Mutating a minibinder against the ferric uptake regulation protein

The target was the ferric uptake regulation protein from Betaproteobacteria.

Target sequence: MDLTRSASIQQKLRDAGILPTLQRVAVGTVLFSAPVHMTAEQVLRAAREHLPGLSRATVYAVLQLFVRQRLLKALPIEGSATVYDSTVTPHHHVYNVDTGEVADLTGPAIQVLGLPELGDGLELSEVDVIVRVRTRRPAPALNA

Starting binder sequence: SEAEELMKKMLELLKEIKALGEEFLKKNPNSGMAEEMKFMVEVAEEILENPEEFSELEVMEAMYPGLQQVYRRLKRQ

Backbone model:
């Protein structure tokens, strides 16, 4: 484990009020070294490369701690495992229904139109957009 | 102590959450939720086998998604 990266991850955890245990640093290294979208199983496998004895229970608890402390977002995609997103600022996603892959939506900002008027005492907080895509199938041009 | 009694009750609830997860997997082996449900069951198994290795907070965090499912089933009955 890179000592400079480990120190940076430890400080990020401390700034969020999290005691930087070995287990939390291992999970944090996976999640906070670069932007990622991962399931709990993917996090476990990657974190075990840093700490081979890491239990599923500990990974799951750390993921929930990071979500609670707003270091991580849990993206519920209906009918699929929860995807954990290390980018916590508001943004939108692309979900490939054929592969199950999740990515950040890039490019020009999306404007959402046609929202109904909100009731008295309510104000818009944010709008989250998931763009569902599928793998393009080639036009049939071959003999059966 | 009160903390020990709370942990005991949480472990008992965790057994129930595990059983519901196992039932779900038997009835829905090809669900898109099957992977996460299996992960939850395995988390419960790890805690129940060695509860002294986990803090109360870690046990609570493991129960949270399963607790929503248990609550929803009880409310519908």
């Amino acid at each position: 484990m890179d000592l400079t990266r480990s120190a940076s991850i430890q400080q990020k955890l401390r700034d969020a009020g999290i005691l930087p245990t070995l287990q939390r640093v291992a999970v944090g290294t996976v999640l906070f070294s670069a932007p990622v979208h991962m399931t709990a199983e993917q996090v476990l496998r990657a974190a075990r490369e840093h700490l081979p004895g890491l239990s599923r229970a500990t990974v799951y608890a750390v993921l929930q701690l990071f979500v609670r402390q707003r270091l991580l977002k849990a993206l519920p995609i209906e009918g699929s495992a929860t995807v954990y997103d290390s980018t916590v600022t508001p943004h939108h996603h692309v979900y490939n229904v054929d592969t199950g892959e999740v990515a950040d939506l890039t490019g020009p900002a999306i404007q959402v139109l046609g929202l109904p008027e909100l009731g008295d005492g309510l104000e818009l907080s944010e709008v989250d957009v998931i763009v569902r895509v599928r793998t393009r199938r080639p036009a049939p041009a071959l003999n059966a | 102590s009160e903390a020990e009694e709370l942990m005991k009750k949480m472990l008992e609830l965790l057994k129930e959450i595990k059983a519901l997860g196992e039932e779900f997997l038997k009835k829905n082996p090809n669900s898109g939720m099957a992977e996460e449900m299996k992960f939850m069951v395995e988390v419960a198994e790890e805690i129940l086998e060695n509860p002294e290795e986990f803090s109360e907070l870690e046990v609570m965090e493991a129960m949270y998604p399963g607790l929503q499912q248990v609550y929803r089933r009880l409310k519908r009955q």

All structures and binding effects described here were inferred by computation, not observed in experiments.

Upon the binder mutation E42D, the complex was predicted to form about as readily as with the starting design, which remained the current lead. Glu42, on binder helix 2, had rested against target Arg56 and formed a salt bridge with it. Aspartate is one methylene shorter, and Asp42 only grazed the arginine. The salt bridge therefore appeared dispensable, at least while a small, negatively charged side chain stayed nearby.

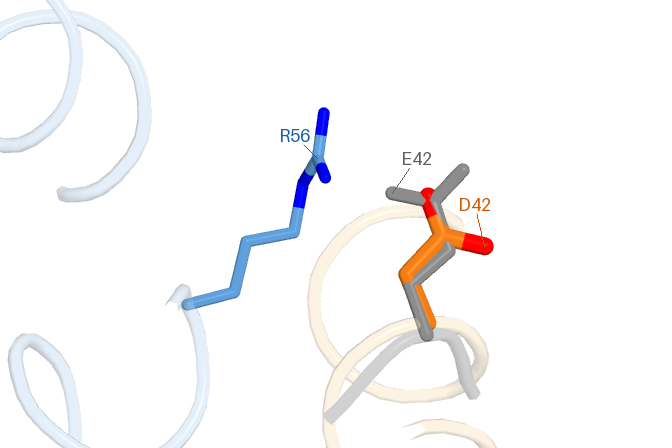
E42D beside target Arg56, with the old side chain in gray, the new one in orange and the target residue in blue. These views use one predicted model apiece and draw its polar contacts as dashes; the discussion ignores those that don't recur across predictions.

The binder was changed by E49A, with no net effect on predicted binding, and the mutation was not kept. Position 49 also lay on helix 2, but neither glutamate nor alanine made a lasting contact with the target there. Removing this charge probably cost little because it had no partner across the interface.

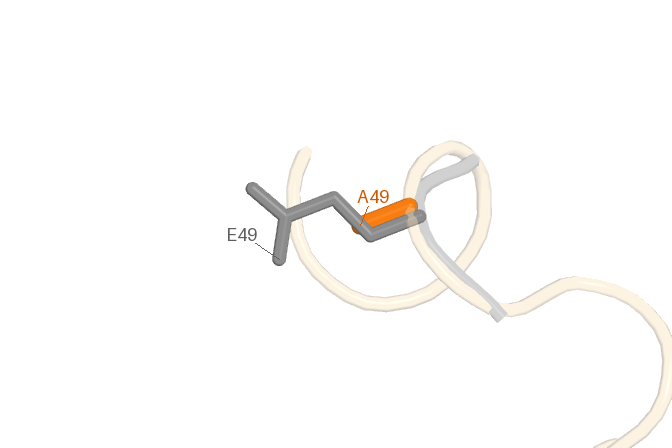
E49A, with no target residue near enough to be drawn.

The modelled interface of the E36M mutant was far worse than that of the current lead. Glu36, on binder helix 2, had lain against Ala81 and Thr82 in a target loop, hydrogen bonding to both the backbone and the side chain of Thr82. The mutant could not be placed reliably on the target, so its contacts were unknown. Methionine is long and flexible like glutamate but lacks the carboxylate, which suggested that the hydrogen bonds mattered.

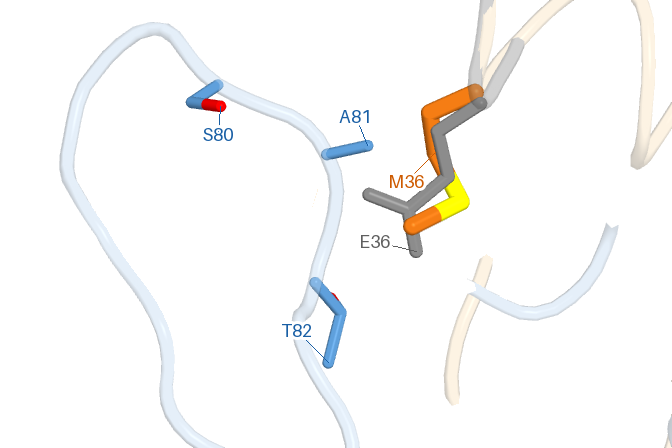
E36M laid onto the current lead's pose, with target Ser80, Ala81 and Thr82.

The prediction for E36H placed it below the current lead, though the drop was smaller than with methionine. Again, no trustworthy binding arrangement emerged. Histidine can form hydrogen bonds, but its rigid, mostly neutral ring was probably a poor substitute for the two charged oxygens that glutamate offered to target Thr82.

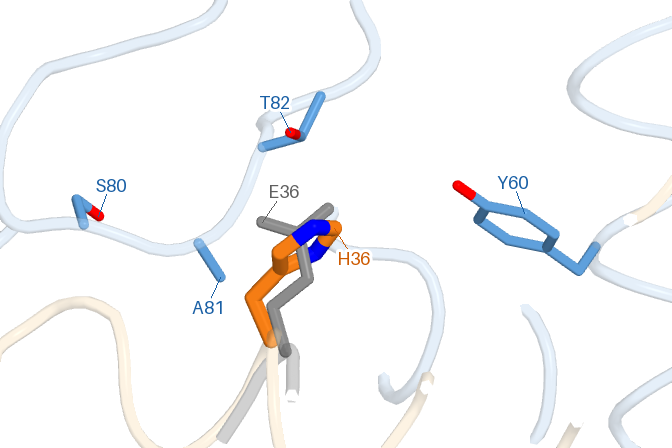
E36H with target Tyr60, Ser80, Ala81 and Thr82.

E36L seemed to diminish predicted affinity greatly, and it left the binder's position uncertain. Leucine might in principle cover the methyl groups of target Ala81 and Thr82, but its side chain cannot form hydrogen bonds. Together, the three substitutions implied that this loop needed a well-placed hydrogen bond acceptor more than a nonpolar surface. The binder kept Glu36.

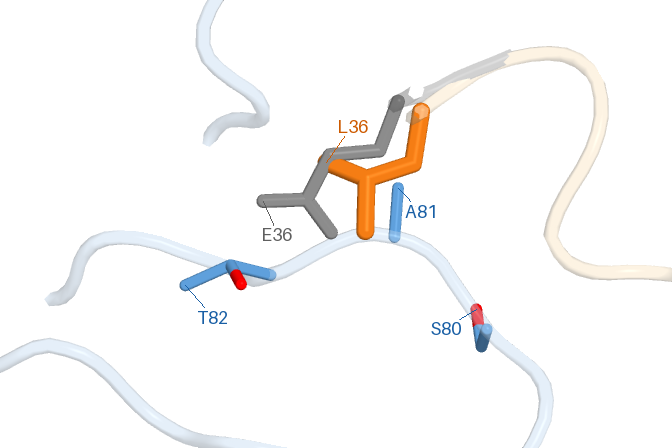
E36L superimposed on the current lead's pose, beside target Ser80, Ala81 and Thr82.

E46A, compared with the current lead, was predicted to reduce affinity sharply. Glu46, farther along binder helix 2, had contacted target Ser55 and Arg56, formed a salt bridge with Arg56, and hydrogen bonded to the backbone of Arg56 and Ala57. Those two residues began a target helix, where exposed backbone NH groups typically welcome a carboxylate. Alanine can supply neither the charge nor these hydrogen bonds, a plausible reason why the mutant had no well-defined bound position.

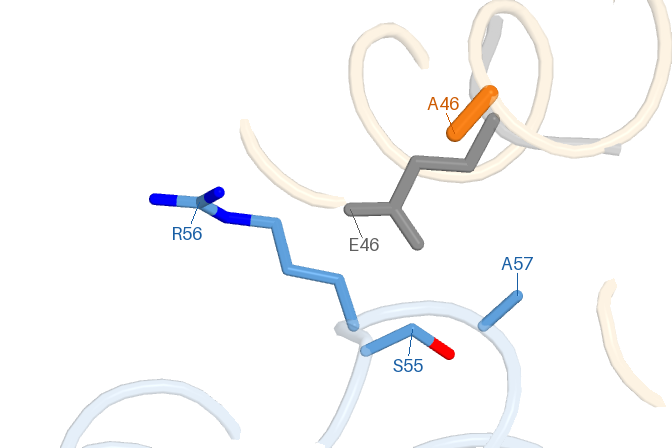
E46A laid onto the current lead's pose, with target Ser55, Arg56 and Ala57.

Upon F39Y, the complex was expected to form far less readily. Phe39, on binder helix 2, had nestled among target Ala40, Glu41, Arg56 and Tyr60. Tyrosine adds only a hydroxyl at the tip of the ring, yet the mutant gave no dependable model of the complex. The pocket may have lacked room for that group, or may have buried it without a hydrogen bonding partner.

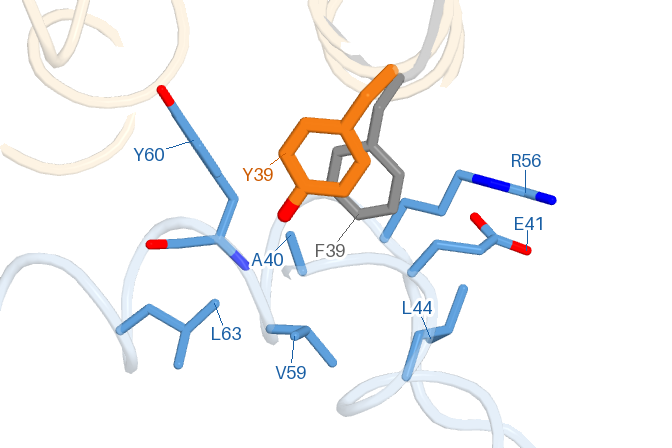
F39Y overlaid on the current lead's pose, among target Ala40, Glu41, Leu44, Arg56, Val59, Tyr60 and Leu63.

The binder was changed by E35T, E36D and E46N together, all on helix 2, and what followed was impaired predicted binding. Glu35 had made no steady contact, whereas Glu36 and Glu46 had both bonded to the target backbone. The new contacts could not be established. Asp36 kept the charge but shortened the reach, and Asn46 was both shorter and neutral. Either could have weakened an anchor, but the individual effects could not be separated.

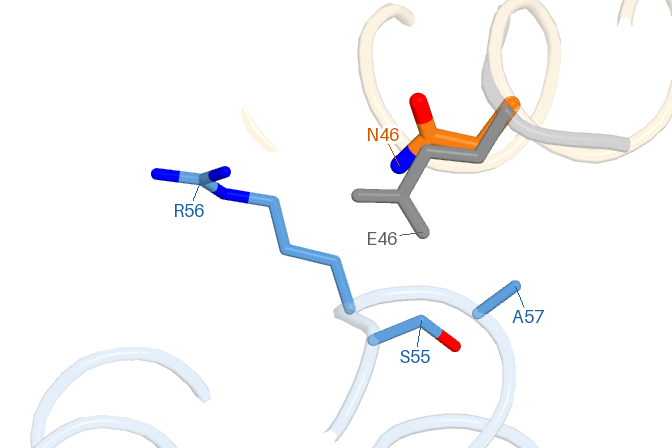
E46N laid onto the current lead's pose, near target Ser55, Arg56 and Ala57.

For the mutant combining L57F, E58Q and E61G on binder helix 4, the computed interface was about equal to that of the current lead. Position 57 only brushed target Arg68, as either leucine or phenylalanine. Glu58 had leaned on target Ala61, while Gln58 lightly touched Thr58 and Ala61. Binder Glu61 had contacted target Ala61 and Gln64 and formed a salt bridge with Arg68, while Gly61 just reached Tyr60 and Gln64.

Elsewhere, binder Gly32 gained a hydrogen bond to target Ala81, backbone to backbone. Either the lost contacts contributed little or other changes offset them. These mutations were not carried forward.

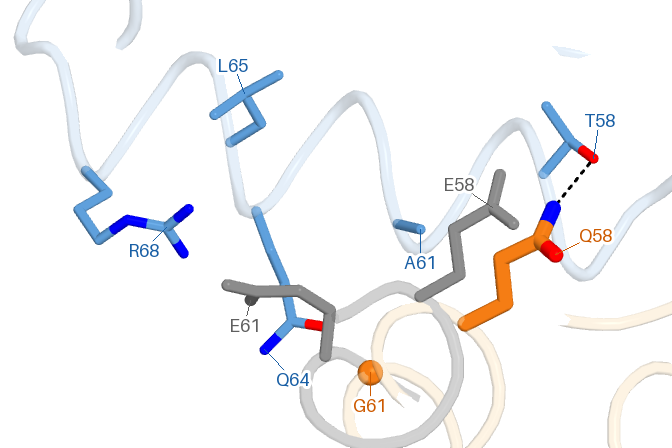
E61G and E58Q with target Thr58, Ala61, Gln64, Leu65 and Arg68.

Modelling of E42H against the target placed it far below the current lead, with no reliable bound structure. Aspartate had been tolerated here even without the salt bridge to target Arg56, so losing that bridge was an insufficient explanation. Histidine also removed the negative charge and introduced a ring, and either change might have been unfavorable beside the arginine.

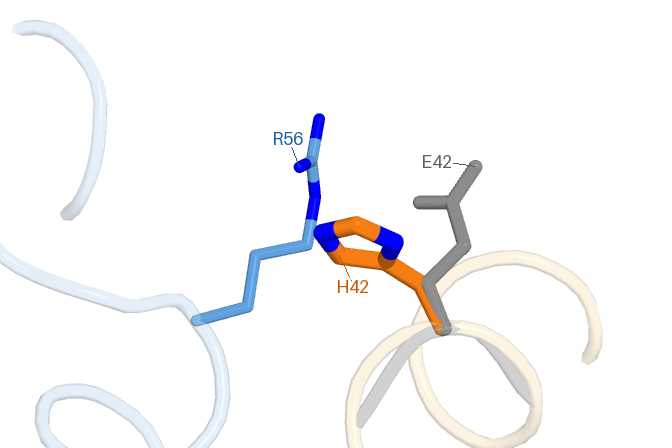
E42H superimposed on the current lead's pose, beside target Arg56.

The combination of E23K, M40A and Y71R seemed to enhance predicted affinity greatly, and this mutant became the current lead. Binder positions 23, on helix 1, and 71, on helix 4, had no stable target contact before or after. On helix 2, Met40 had none either, and Ala40 only grazed target Tyr60. Binder Ala62 gained a contact with target Ala57, while binder Glu46 lost its salt bridge to Arg56 but kept its hydrogen bonds to the target backbone.

These contacts did not explain so large a gain. A smaller residue at position 40 might have let the helices settle differently, or the added positive charge might have helped, but no single mutation could be credited. All three were carried forward.

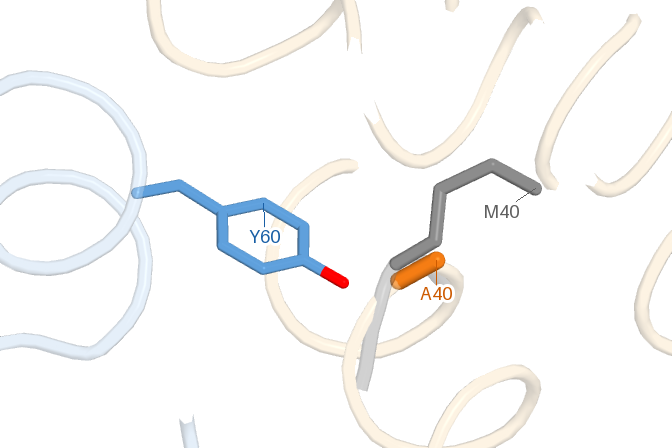
M40A beside target Tyr60.

The mutant carrying E36D, F39E and E46L, compared with the new current lead, was predicted to have much lower affinity. It also sat differently on the target. Binder Asp36 lost the hydrogen bonds to Thr82 and merely brushed target Thr21. Phe39 had filled a pocket lined by target Ala40, Glu41, Leu44, Arg56, Val59 and Tyr60, whereas Glu39 hydrogen bonded to Thr21 and formed a salt bridge with Arg24. Leu46 lay against target Tyr60 instead of bonding to the backbone of Arg56 and Ala57. The new contacts, though chemically reasonable, apparently could not replace the three original anchors.

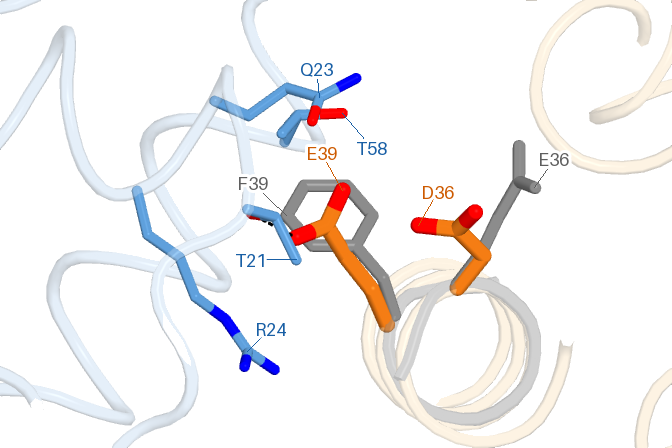
F39E and E36D, with the old binder laid onto the new pose, near target Thr21, Gln23, Arg24 and Thr58.

Upon E46Y, F54M and E61Y together, the complex was predicted to form much less readily. In the current lead, Glu46 had bonded to the target backbone, Phe54 on helix 3 had covered target Ala57, and Glu61 had contacted target Ala61, Gln64 and Arg68. None of their replacements could be located with confidence. Given the result for E46A, losing the carboxylate at position 46 was a likely contributor, although the other mutations may have added to the damage.

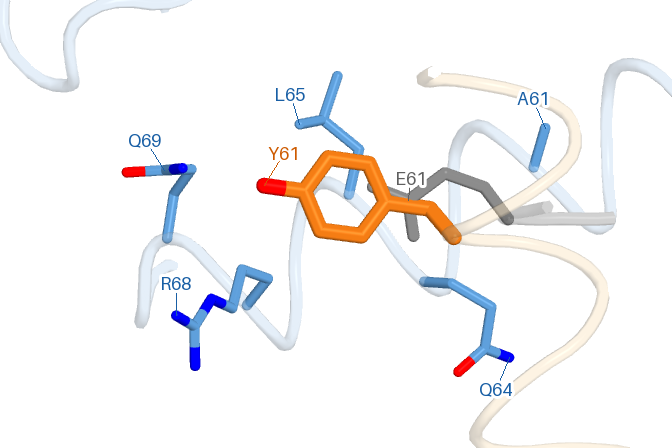
E61Y with target Ala61, Gln64, Leu65, Arg68 and Gln69.

The binder was changed by V43Q, and severe impairment of predicted binding followed. Val43, on helix 2 between Phe39 and Glu46, had fitted against target Arg56, Ala57 and Tyr60. The mutant's placement was unresolved. Valine is compact and nonpolar, so the longer glutamine may have crowded this spot or buried an amide with no partner.

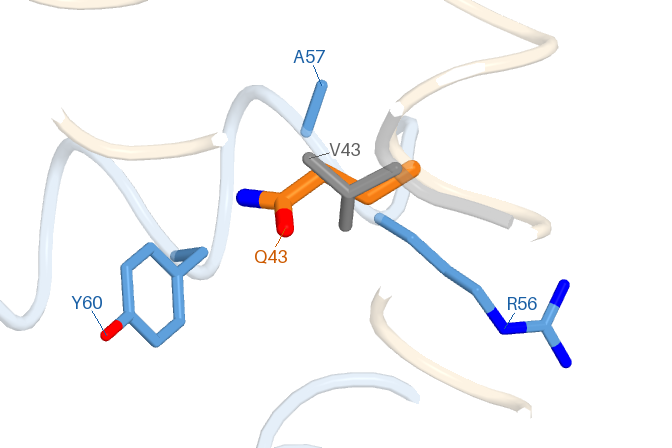
V43Q among target Arg56, Ala57 and Tyr60.

The predicted interface for E42Y was far worse than that of the current lead. Binder Glu42 had still been paired with target Arg56, whereas Tyr42 had no contacts that could be trusted. Aromatic rings can stack against arginine, but neither tyrosine nor histidine showed any benefit here. The position appeared to prefer an acidic side chain of modest bulk.

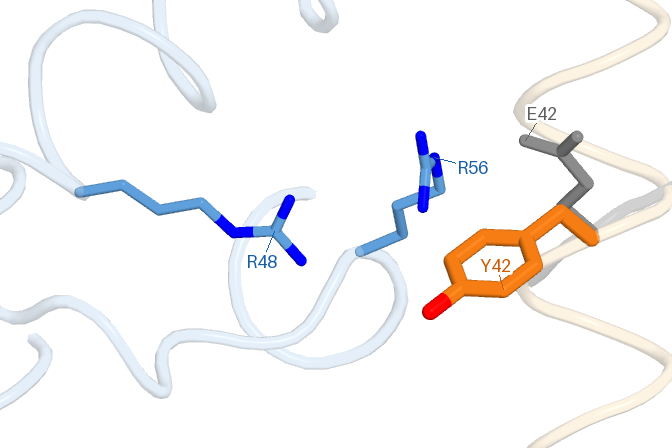
E42Y laid onto the current lead's pose, with target Arg48 and Arg56.

Computation placed the mutant with E42M, E46R and R73Y far below the current lead and gave it no clear bound position. Binder Arg73, on helix 4, had made no persistent target contact. The other two mutations removed both carboxylates beside target Arg56 and put a positive charge in place of one. Repulsion and lost backbone hydrogen bonds were plausible causes, though the share of each mutation was unknown.

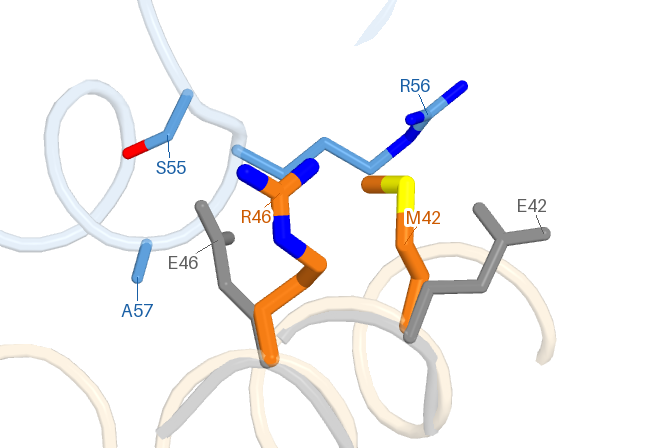
E46R and E42M overlaid on the current lead's pose, with target Ser55, Arg56 and Ala57.

R72A seemed to enhance predicted affinity, and this mutant became the current lead. Neither Arg72 nor Ala72, on binder helix 4, held a steady contact with the target, but the binder shifted. Its Glu46 gained packing against target Ala57, its Phe54 against Ala61, and its Ala62 against Gln64. Meanwhile, binder Phe39 lost contact with target Tyr60, and binder Glu61 no longer rested on Ala61 or Gln64. The benefit was presumably indirect, since the contacts did not reveal why trimming the arginine favored this arrangement.

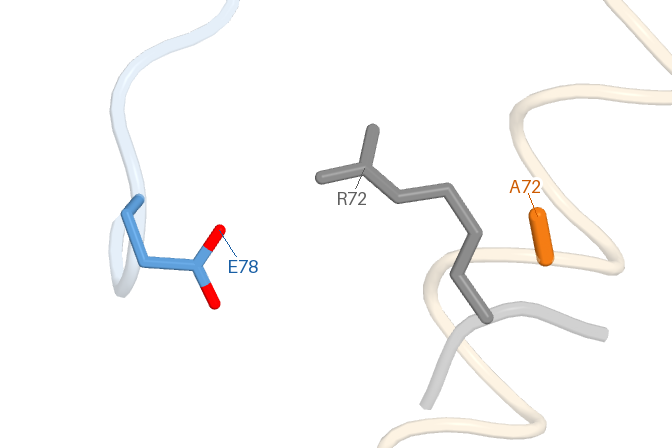
R72A near target Glu78.

The best design overall thus carried E23K, M40A, Y71R and R72A. It was predicted to bind far better than the starting design, and its interface was modelled with confidence.

Final binder sequence: SEAEELMKKMLELLKEIKALGEKFLKKNPNSGMAEEMKFAVEVAEEILENPEEFSELEVMEAMYPGLQQVRARLKRQ

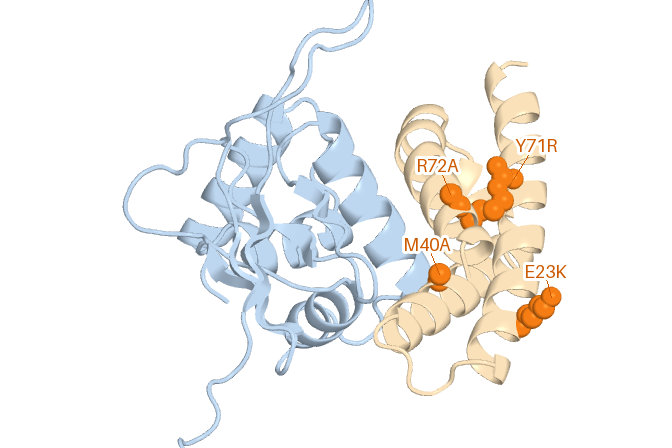
The whole final complex, with the target in pale blue, the binder in pale orange and the side chains changed by E23K, M40A, Y71R and R72A as orange spheres.

For this target, the predictions favored preserving one face of binder helix 2. They favored glutamate at position 36 to hydrogen bond with target Thr82, and glutamate at position 46 to meet the backbone of Arg56 and Ala57. Between these polar anchors, they favored phenylalanine at 39, in the pocket formed by target Ala40, Glu41, Leu44 and Arg56, and a compact nonpolar valine at 43. Position 42, beside Arg56, accepted either glutamate or aspartate.

Around this core, the final model placed binder Met33 against the target loop, and binder Ile47, Phe54, Ala62, Met63 and Leu67 along the target helix running from Ala57 to Arg68. Binder Arg73 now hydrogen bonded to target Ser80 and Thr82, and binder Arg76 paired with Glu78. None of these binder residues was tested alone. The salt bridge from binder Glu61 to target Arg68 appeared replaceable in at least one combination.

The predictions argued against nonpolar residues or histidine at binder position 36, an added hydroxyl at 39, aromatic rings at 42, a longer polar side chain at 43, and loss of the carboxylate at 46. They favored leaving those anchors intact and varying positions with little direct target contact, where the gains arose: Lys23, Ala40 and Arg71 as a group, followed by Ala72.